Substitutions in a minibinder for a Winogradskyella T9SS protein

The target is a T9SS type A sorting domain-containing protein from Winogradskyella, possibly a single domain of it.

Target sequence: MRTFIKFQYVLVLLICFKLSYAQGIQTVRIDFQNPEGFTRHLALGFVEDNSATDGVDYGYDAPYINDLQDDLNWMIENDRFVIQGVGAFSIQKYYPLGMFLSNAGEVTVSLNALENFENQVDVYLYDLELNSYLQLNDTDFTQSMLTGDYINRFFITFSNNVHSEISNNYLLSINDEKKNDINVWYSSQQNQIRVSDLSHNSNGRLTLYNIVGKKVKEEDISNNKNHISTSGISEGVYLVRIETPTFVYSTKVCITN

Starting binder sequence: GKLYDFEKVYEEYGDDPDLFFENIKELYKEARENGDTTKENLESLIKVLKRAKKKYPDIASYALIFRIESFINVAEYKLQ

The two are predicted to dock like this:
């Protein structure tokens, strides 16, 4: 009995060690083919103990990312990465992508591999602009894309029910581009920034930022008070941001004295 | 154009993968900024990066190996 128990523990330890040693980091591999035929390989590694310290150090691939006019990268706080180390896997997590195209043309996003997952993992490309999921396990994303910086649009997800959380965190910047009825202009005669047509909203908040992003003025506006004074504000270019219950609008104005 | 000694970076820093990567990246950045990403310099860079990739699986992080591989892929694309 004692010899059998010791052998059983040694056998269990050897089996556990081999399984642990053979099992690498759970990894999702995504490929991006740009319009010129280059394939960018991306990797997302799921680690238990936040070796995110390692991820942060290895997330600085920006210098040779800048050698490509057309690329796809993981996005962390506006920085671009080819590999990202994150915490433990969960089907409720999502990971932003940035697509940067100086040349229009056909792009492909595909699932290259799933490594070290014990069970099947569904991988989706979520398009926040279209509110649509494409399951990459089944079909590559292939689309003709115009030039532009597609930030806050594409996400890697592991379920088809995370769009509400994504929308809550990201939809604000997409809605900026879809509000075309509002007019904002500077009146030098009146020393005012004026706003026409808050659409279906009775109120909003106007914020003025200087070129370094510092807030220099903030004021409530309404259909009865559709302007803000520029008295005491230096000449220059400013960003005007208007926030309403249903949309956010931004534009630049040049304040002159 | 000017020849860049990527081999020397490996000789000096090749036993420390993190220092190697930082120094090879900085030398490449210098070559790029000077307009010296010539065929000869790219071929030398690729050769050195592939040597590092072979040496490093047991002493470097997975993320660093992936970044070296990504660098090779970009350099090979520019070479064609």
């Amino acid at each position: 009995m004692r010899t059998f128990i010791k052998f059983q523990y040694v056998l269990v330890l050897l089996i556990c060690f081999k399984l642990s040693y053979a099992q690498g980091i759970q990894t999702v591999r995504i490929d991006f083919q740009n319009p010129e035929g280059f394939t960018r390989h991306l990797a997302l590694g799921f680690v238990e103990d936040n070796s995110a310290t390692d991820g942060v150090d290895y997330g600085y691939d920006a210098p040779y990312i800048n050698d490509l006019q057309d690329d796809l990268n993981w996005m962390i706080e506006n920085d671009r990465f080819v590999i990202q180390g994150v915490g433990a896997f969960s089907i409720q997590k999502y990971y932003p992508l940035g697509m940067f195209l100086s040349n229009a043309g056909e792009v492909t996003v595909s699932l290259n591999a799933l490594e070290n997952f014990e069970n099947q993992v569904d991988v989706y490309l979520y398009d926040l602009e279209l509110n649509s999921y494409l399951q990459l396990n089944d079909t590559d994303f292939t689309q003709s894309m115009l030039t532009g910086d597609y930030i806050n649009r594409f996400f890697i997800t592991f379920s088809n029910n995370v769009h509400s959380e994504i929308s809550n965190n990201y939809l604000l910047s997409i809605n900026d581009e879809k509000k075309n009825d509002i007019n904002v202009w500077y009146s030098s005669q009146q020393n005012q920034i004026r706003v026409s047509d808050l659409s279906h909203n009775s109120n909003g908040r106007l914020t003025l930022y200087n070129i370094v992003g510092k807030k220099v003025k903030e004021e409530d506006i309404s259909n009865n008070k559709n302007h803000i004074s520029t008295s005491g504000i230096s000449e220059g270019v400013y960003l005007v941001r208007i926030e309403t219950p249903t949309f956010v609008y931004s534009t630049k104005v040049c304040i002159t004295n | 154009g000017k020849l860049y000694d990527f081999e020397k970076v490996y000789e000096e820093y090749g036993d420390d993968p993190d220092l190697f990567f930082e120094n090879i990246k900085e030398l490449y950045k210098e070559a790029r900024e000077n307009g010296d990403t010539t065929k000869e310099n790219l071929e030398s860079l690729i050769k050195v990066l592939k040597r590092a990739k072979k040496k490093y699986p047991d002493i470097a992080s997975y993320a660093l190996i992936f970044r070296i591989e990504s660098f090779i892929n970009v350099a090979e694309y520019k070479l064609q």

Every structure, and every rise, fall or lack of change in binding, is a computational estimate rather than a measurement.

Candidate 1. K78Y likely makes the binder much looser than the starting sequence. K78, near the end of binder helix 4, lies against target D67 and hydrogen-bonds to its backbone. With tyrosine there, no reliable complex is predicted. A flexible, positive side chain plausibly suits this acidic spot better than a rigid, neutral ring. The starting sequence remains the parent.

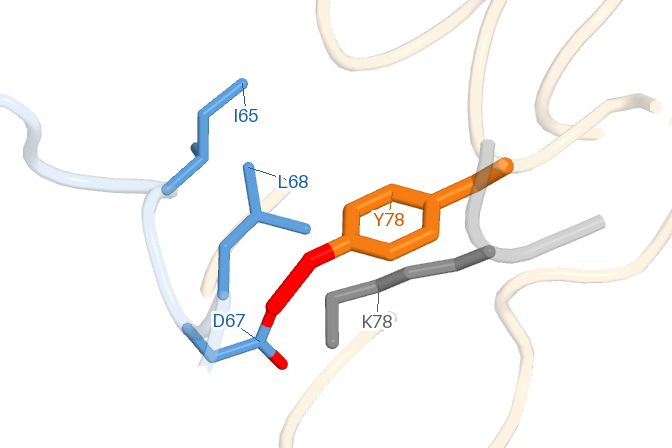
K78Y beside target I65, D67 and L68, with the old side chain in gray, the new one in orange and the target's residues in blue. The close-ups each come from a single predicted structure, whose polar contacts are dashed; only those that persist from model to model count as bonds in the text.

Candidate 2. When you put Y77F into the binder, predicted affinity for the target rises sharply. The tyrosine, on helix 4, rests against target F38 and L68, and phenylalanine keeps that seat while also reaching target E36. Elsewhere, binder Y28 settles against target P63, and binder R67 hydrogen-bonds to the backbone of target I83. The tyrosine hydroxyl has no evident partner on the target, so removing it probably lets the ring sit on this hydrophobic patch without the cost of shielding a polar group from water. Y77F enters the parent sequence.

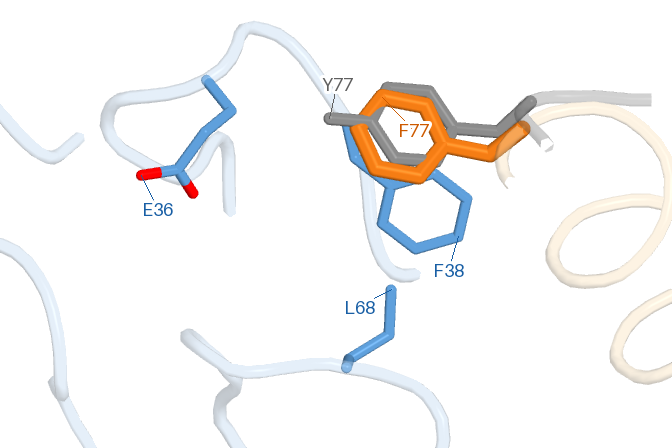
Y77F with target E36, F38 and L68.

Candidate 3. F66L with V74L is a large predicted loss for binding. Both positions are on helix 4: F66 fills a site formed by target H41, L42, A43, V82 and I83, while V74 fits among target F38, Y64 and L68. The variant has no dependable bound arrangement. Leucine may underfill the first site, crowd the second, or both, and neither substitution is kept.

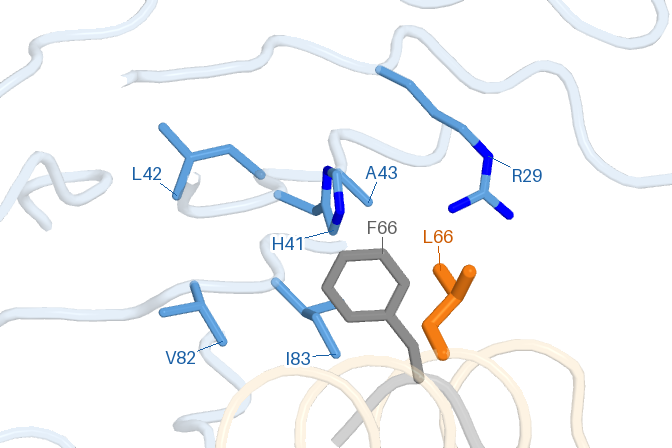
F66L with target R29, H41, L42, A43, V82 and I83.

Candidate 4. In silico, the A63L and F66A variant's affinity falls far below that of the parent sequence. On helix 4, leucine at 63 extends from target I83 to I25 and G45, but alanine at 66 retains only I83 from the phenylalanine's site. The binder moves: its Y62 finds target T27 and E115, while its F21 leaves target Y64 and its Y28 leaves target P63. The new contacts apparently cannot make up for an emptied site and a displaced binder. The parent is unchanged.

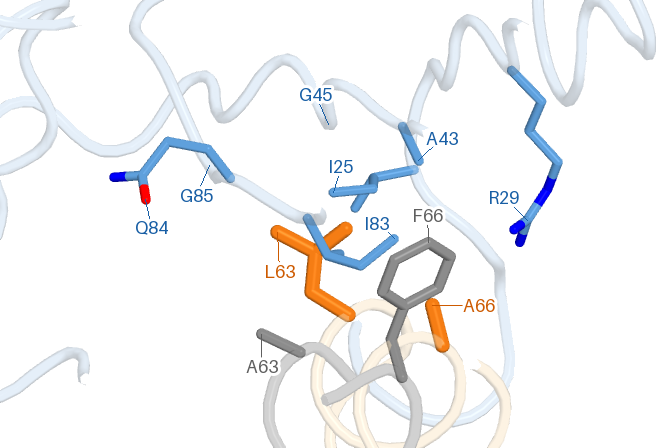
F66A and A63L with target I25, R29, A43, G45, I83, Q84 and G85.

Candidate 5. F21M with S70R likely makes the binder far looser than the parent sequence. F21, on helix 2, leans on target Y64, and S70, on helix 4, only grazes target R40, Y64 and V82. The variant cannot be placed on the target with confidence. Arginine would bring a bulky positive group close to target R40, and methionine gives up an aromatic contact, so either could be responsible. Both are dropped.

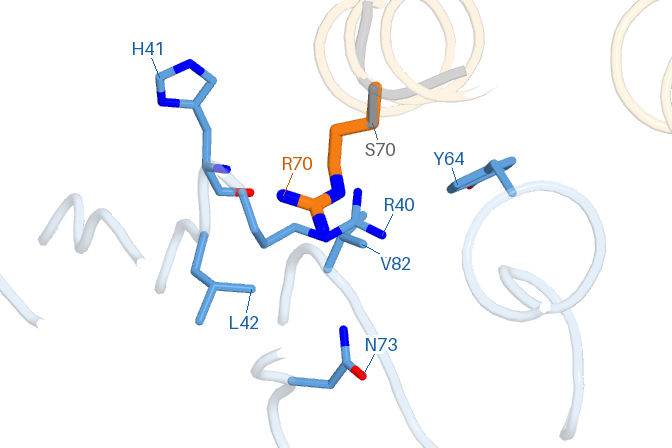
S70R, with the variant laid onto the parent's bound position, near target R40, H41, L42, Y64, N73 and V82.

Candidate 6. When you put Y10F and S70E into the binder, modelled affinity rises. Position 10, on helix 1, has no lasting contact with the target as either residue. At 70, glutamate reaches where serine hardly does: it forms a salt bridge with target R40, hydrogen-bonds to the backbone of target H41, and lies against H41 and V82. Binder N73 also gains a hydrogen bond to the backbone of target T39. The glutamate is the more evident explanation, although Y10F is not tested separately and could act through the binder's fold. Both join the parent sequence.

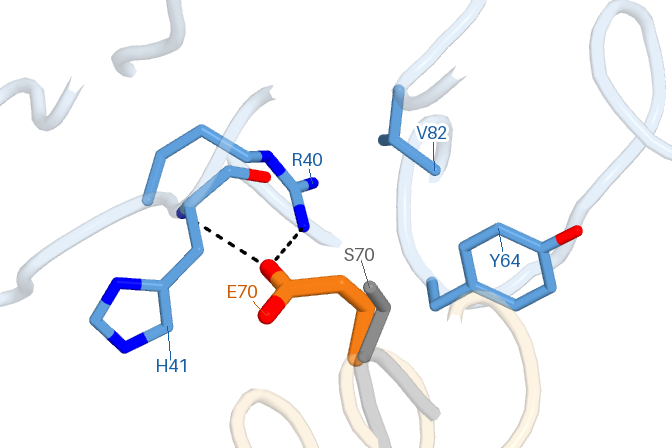
S70E with target R40, H41, Y64 and V82.

Candidate 7. Y28K with Y62L is computed to be a major loss for binding. Y28, on helix 2, covers target P63 and D67 and hydrogen-bonds to D67, whereas lysine offers only a salt bridge to D67. Y62, on helix 4, hydrogen-bonds to target R29 and rests on I83, whereas leucine merely brushes target I25. The binder shifts, with its F21 and K25 coming off target Y64 and P63. One or both tyrosines seem to be needed for their combination of a broad ring and a polar tip, and the parent retains them.

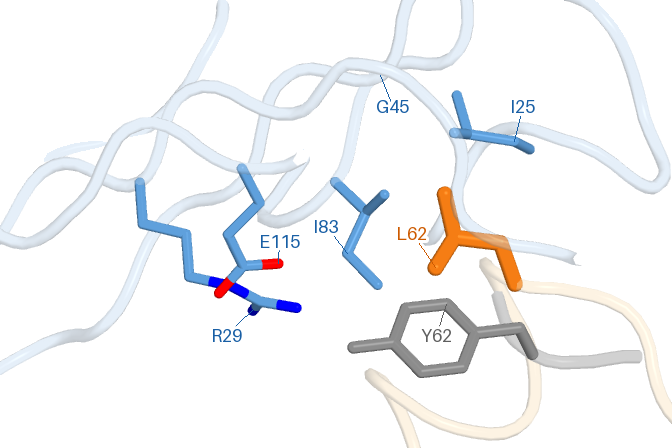
Y62L with target I25, R29, G45, I83 and E115.

Candidate 8. In silico, the K25E and R67E variant's affinity is about level with the parent's. On helix 2, glutamate at 25 only skims target A62, P63 and Y64, where lysine lies against P63, but binder K29 picks up contact with that proline. On helix 4, R67 rests against target Y64 and I83, and glutamate keeps I83 while hydrogen-bonding to Y64. The paired charge reversals are tolerated, though a gain at one position could mask a loss at the other. Neither is carried forward.

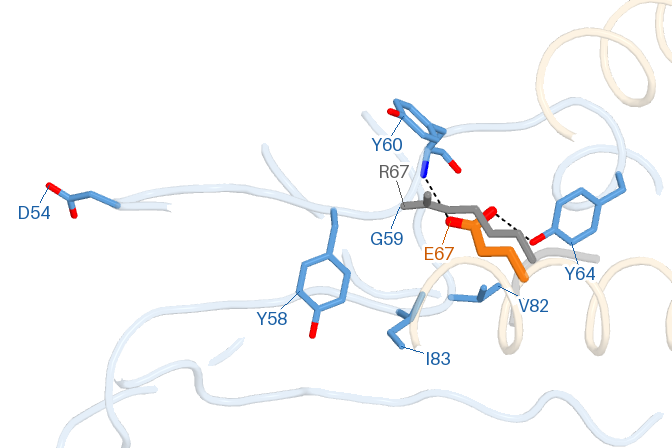
R67E with target D54, Y58, G59, Y60, Y64, V82 and I83.

Candidate 9. N73T likely loosens binding greatly relative to the parent sequence. N73, on helix 4, lies against target F38 and hydrogen-bonds to the backbone of target T39. The threonine variant yields no trustworthy complex. Threonine is polar too, but it is shorter and branches next to the backbone, so it probably cannot reproduce the amide's reach and geometry. N73 stays.

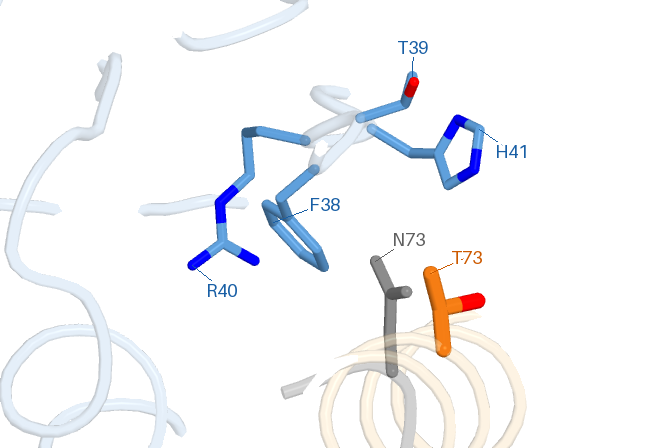
N73T with target F38, T39, R40 and H41.

Candidate 10. When you put E70D into the binder, predicted affinity falls steeply. Aspartate keeps the salt bridge with target R40 but loses the hydrogen bond to the H41 backbone and the contact with target H41 and V82. The binder changes position, and its F21, K25 and Y28 slip off target P63 and Y64. Since the charge is the same, glutamate's extra methylene appears to be what lets it engage R40 and the neighboring backbone together. The parent keeps E70.

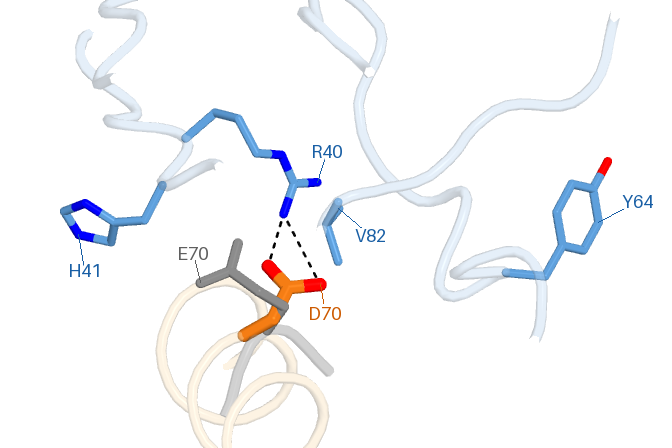
E70D with target R40, H41, Y64 and V82.

Candidate 11. A63L, this time alone, is a predicted loss for binding. Leucine touches target I83 just as alanine does. Nearby, binder Y62 gains contact with target I25 and binder F66 with target R29, while binder K25 hydrogen-bonds to the backbone of target Y60. These contacts do not explain the decline, though the extra bulk may strain the fit. The milder result suggests that F66A adds to the damage in candidate 4, with the caution that the parents differ. A63 stays.

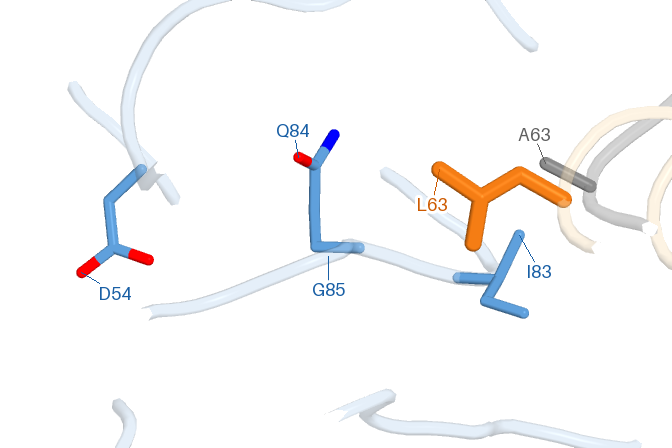
A63L with target D54, I83, Q84 and G85.

Candidate 12. In silico, the F71I variant's affinity drops well below the parent's. F71, on helix 4, sits against target P63 and Y64, but isoleucine contacts target I65 instead. The binder moves with it: its K25 and Y28 trade target P63 for I65, and its F21 loses target Y64. A flat ring suits proline and tyrosine surfaces, and here it seems also to hold helix 2 in register. The substitution is discarded.

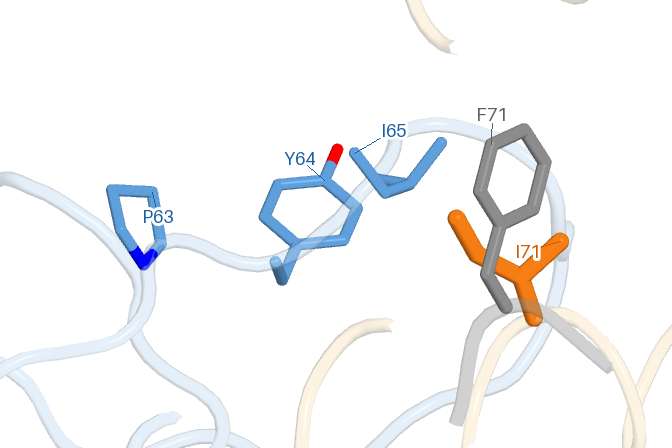
F71I with target P63, Y64 and I65.

Candidate 13. D18W with F71L likely makes the binder much looser than the parent sequence. D18, on helix 2, only grazes target Y58, and tryptophan finds no stable contact. Leucine at 71 makes a backbone hydrogen bond to target Y64 but gives up the ring's packing. The binder shifts, its K25 and Y28 leave target P63, and its R32 loses a salt bridge with target D67. The resemblance to candidate 12 points toward position 71, without clearing D18W. Neither is kept.

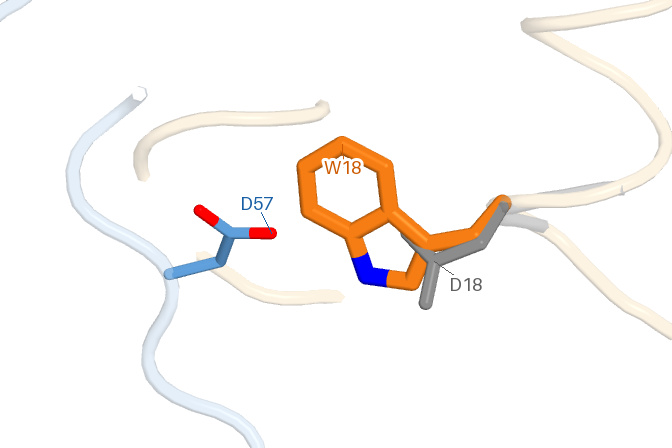
D18W near target D57, with the parent binder laid onto the variant's bound position.

Candidate 14. When you put Y28F and K78P into the binder, computed affinity falls sharply. Phenylalanine at 28 cannot make the tyrosine's hydrogen bond to target D67, and it ends up against target I65 as the binder moves. Proline at 78 loses the lysine's contact with D67 and may also distort the end of helix 4. Binder F21 comes off target Y64 as well. Both substitutions remove a partner of D67, so their shares cannot be separated, and the parent stands.

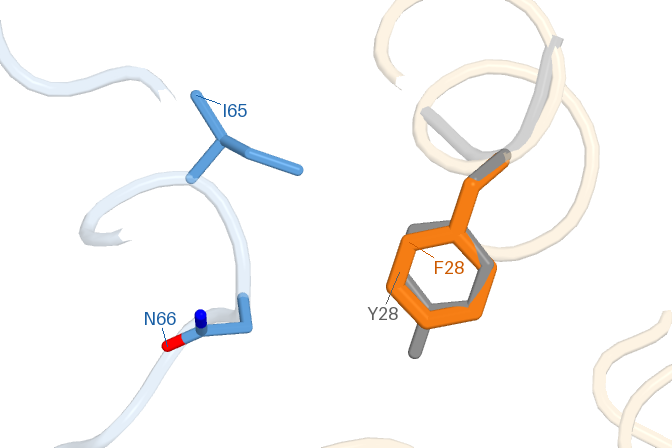
Y28F near target I65 and N66, with the parent binder laid onto the variant's bound position.

Candidate 15. F66L with E70Q is expected to be a heavy loss for binding. No credible complex emerges. Leucine offers less surface than phenylalanine to the site around target A43, V82 and I83, and glutamine has glutamate's length without the charge to pair with target R40. Either change could weaken the hold on this stretch of target strands, and neither is retained.

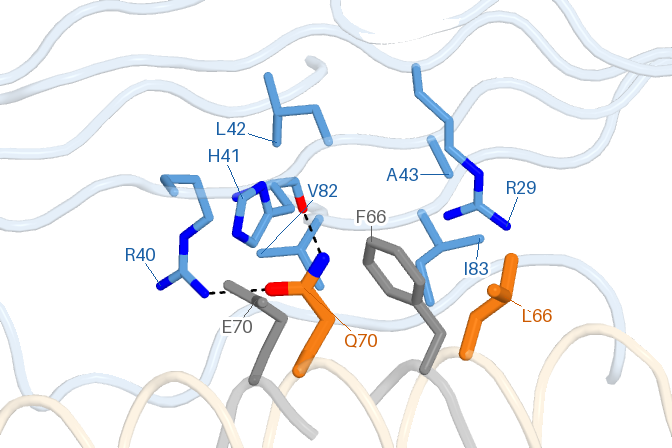
E70Q and F66L with target R29, R40, H41, L42, A43, V82 and I83.

Candidate 16. In silico, the F71M and N73A variant's affinity declines greatly relative to the parent sequence. Its placement on the target is too uncertain to assign contacts. Methionine lacks the ring that meets target P63 and Y64, and alanine has no side-chain group to bond to the backbone of target T39. Both positions are already sensitive to single substitutions, so both may contribute. The parent is unchanged.

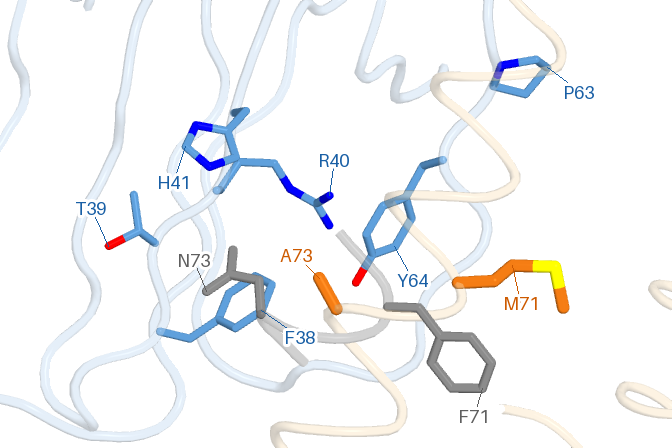
N73A and F71M with target F38, T39, R40, H41, P63 and Y64.

Candidate 17. F21M with F71Q likely leaves the binder far looser than the parent sequence. Both phenylalanines lie against target Y64. Methionine at 21 makes no lasting contact, and glutamine at 71 only brushes target Y64 and I65. The binder slides, taking its K25 and Y28 off target P63 and its R67 off target I83. This fits a need for aromatic packing around Y64, although F21M is not isolated. Both substitutions are dropped.

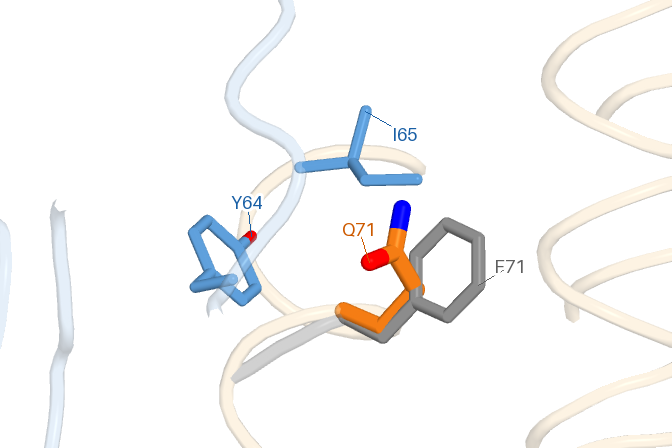
F71Q near target Y64 and I65, with the parent binder laid onto the variant's bound position.

Candidate 18. When you put S61T and R67Q into the binder, predicted affinity rises. Position 61, in the loop before helix 4, has no steady contact with the target before or after. Glutamine at 67 preserves the arginine's packing against target Y64 and I83 and adds a hydrogen bond to Y64, while binder K78 gains a salt bridge with target D67. Glutamate makes a hydrogen bond to Y64 in candidate 8 too, so a neutral amide may offer that benefit without adding negative charge near an acidic loop. A contribution from S61T remains possible, and both are carried forward.

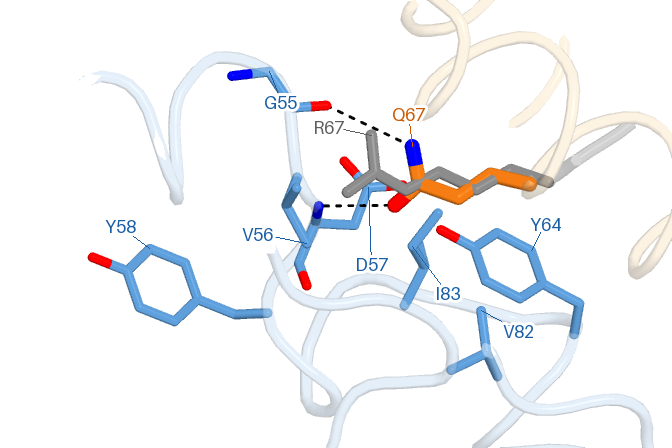
R67Q with target G55, V56, D57, Y58, Y64, V82 and I83.

Candidate 18 is the best design overall. It carries Y10F, S61T, R67Q, S70E and Y77F, has a confidently modelled interface, and is predicted to bind far better than the starting sequence.

Final binder sequence: GKLYDFEKVFEEYGDDPDLFFENIKELYKEARENGDTTKENLESLIKVLKRAKKKYPDIATYALIFQIEEFINVAEFKLQ

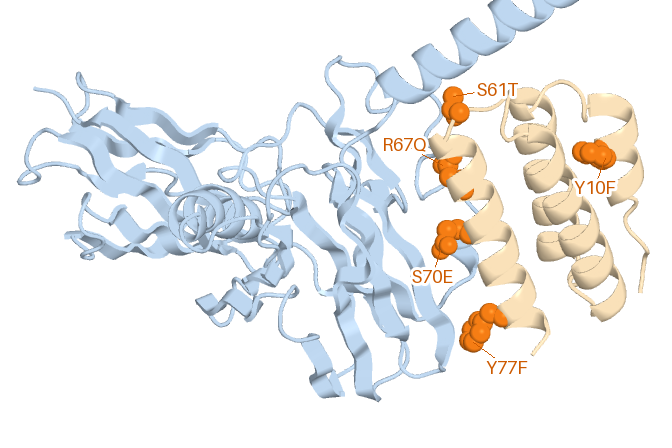
The whole final complex, with the target in pale blue, the binder in pale orange and the side chains that differ from the start as orange spheres.

The predictions favor a binder whose helix 4 carries most of the interface, with aromatic rings at three sites: F66 against target H41, L42, A43, V82 and I83, F71 against target P63 and Y64, and F77 against target F38 and L68. The evidence is direct at 71 and 77, while at 66 it comes from paired substitutions. Compact side chains at binder positions 63 and 74 fit between these rings.

The favored polar residues have the right reach as well as the right chemistry: binder E70 for target R40 and the H41 backbone, N73 for the target T39 backbone, Q67 for target Y64, and Y62 for target R29. Target D67 is served by binder Y28, R32 and K78, while binder F21 and K25 help seat helix 2 on target Y64 and P63. Binder K25 also pairs with target D57, although binder E22 sits near that same negative charge and remains untested.

The predictions argue against replacing the rings at binder positions 66 and 71 with non-aromatic side chains, restoring the hydroxyl at 77, shortening 70 or 73, enlarging 63, or removing the partners of target D67. They also warn against trusting new contacts that come with a displaced binder, particularly when helix 2 drifts from target P63 and Y64 toward I65.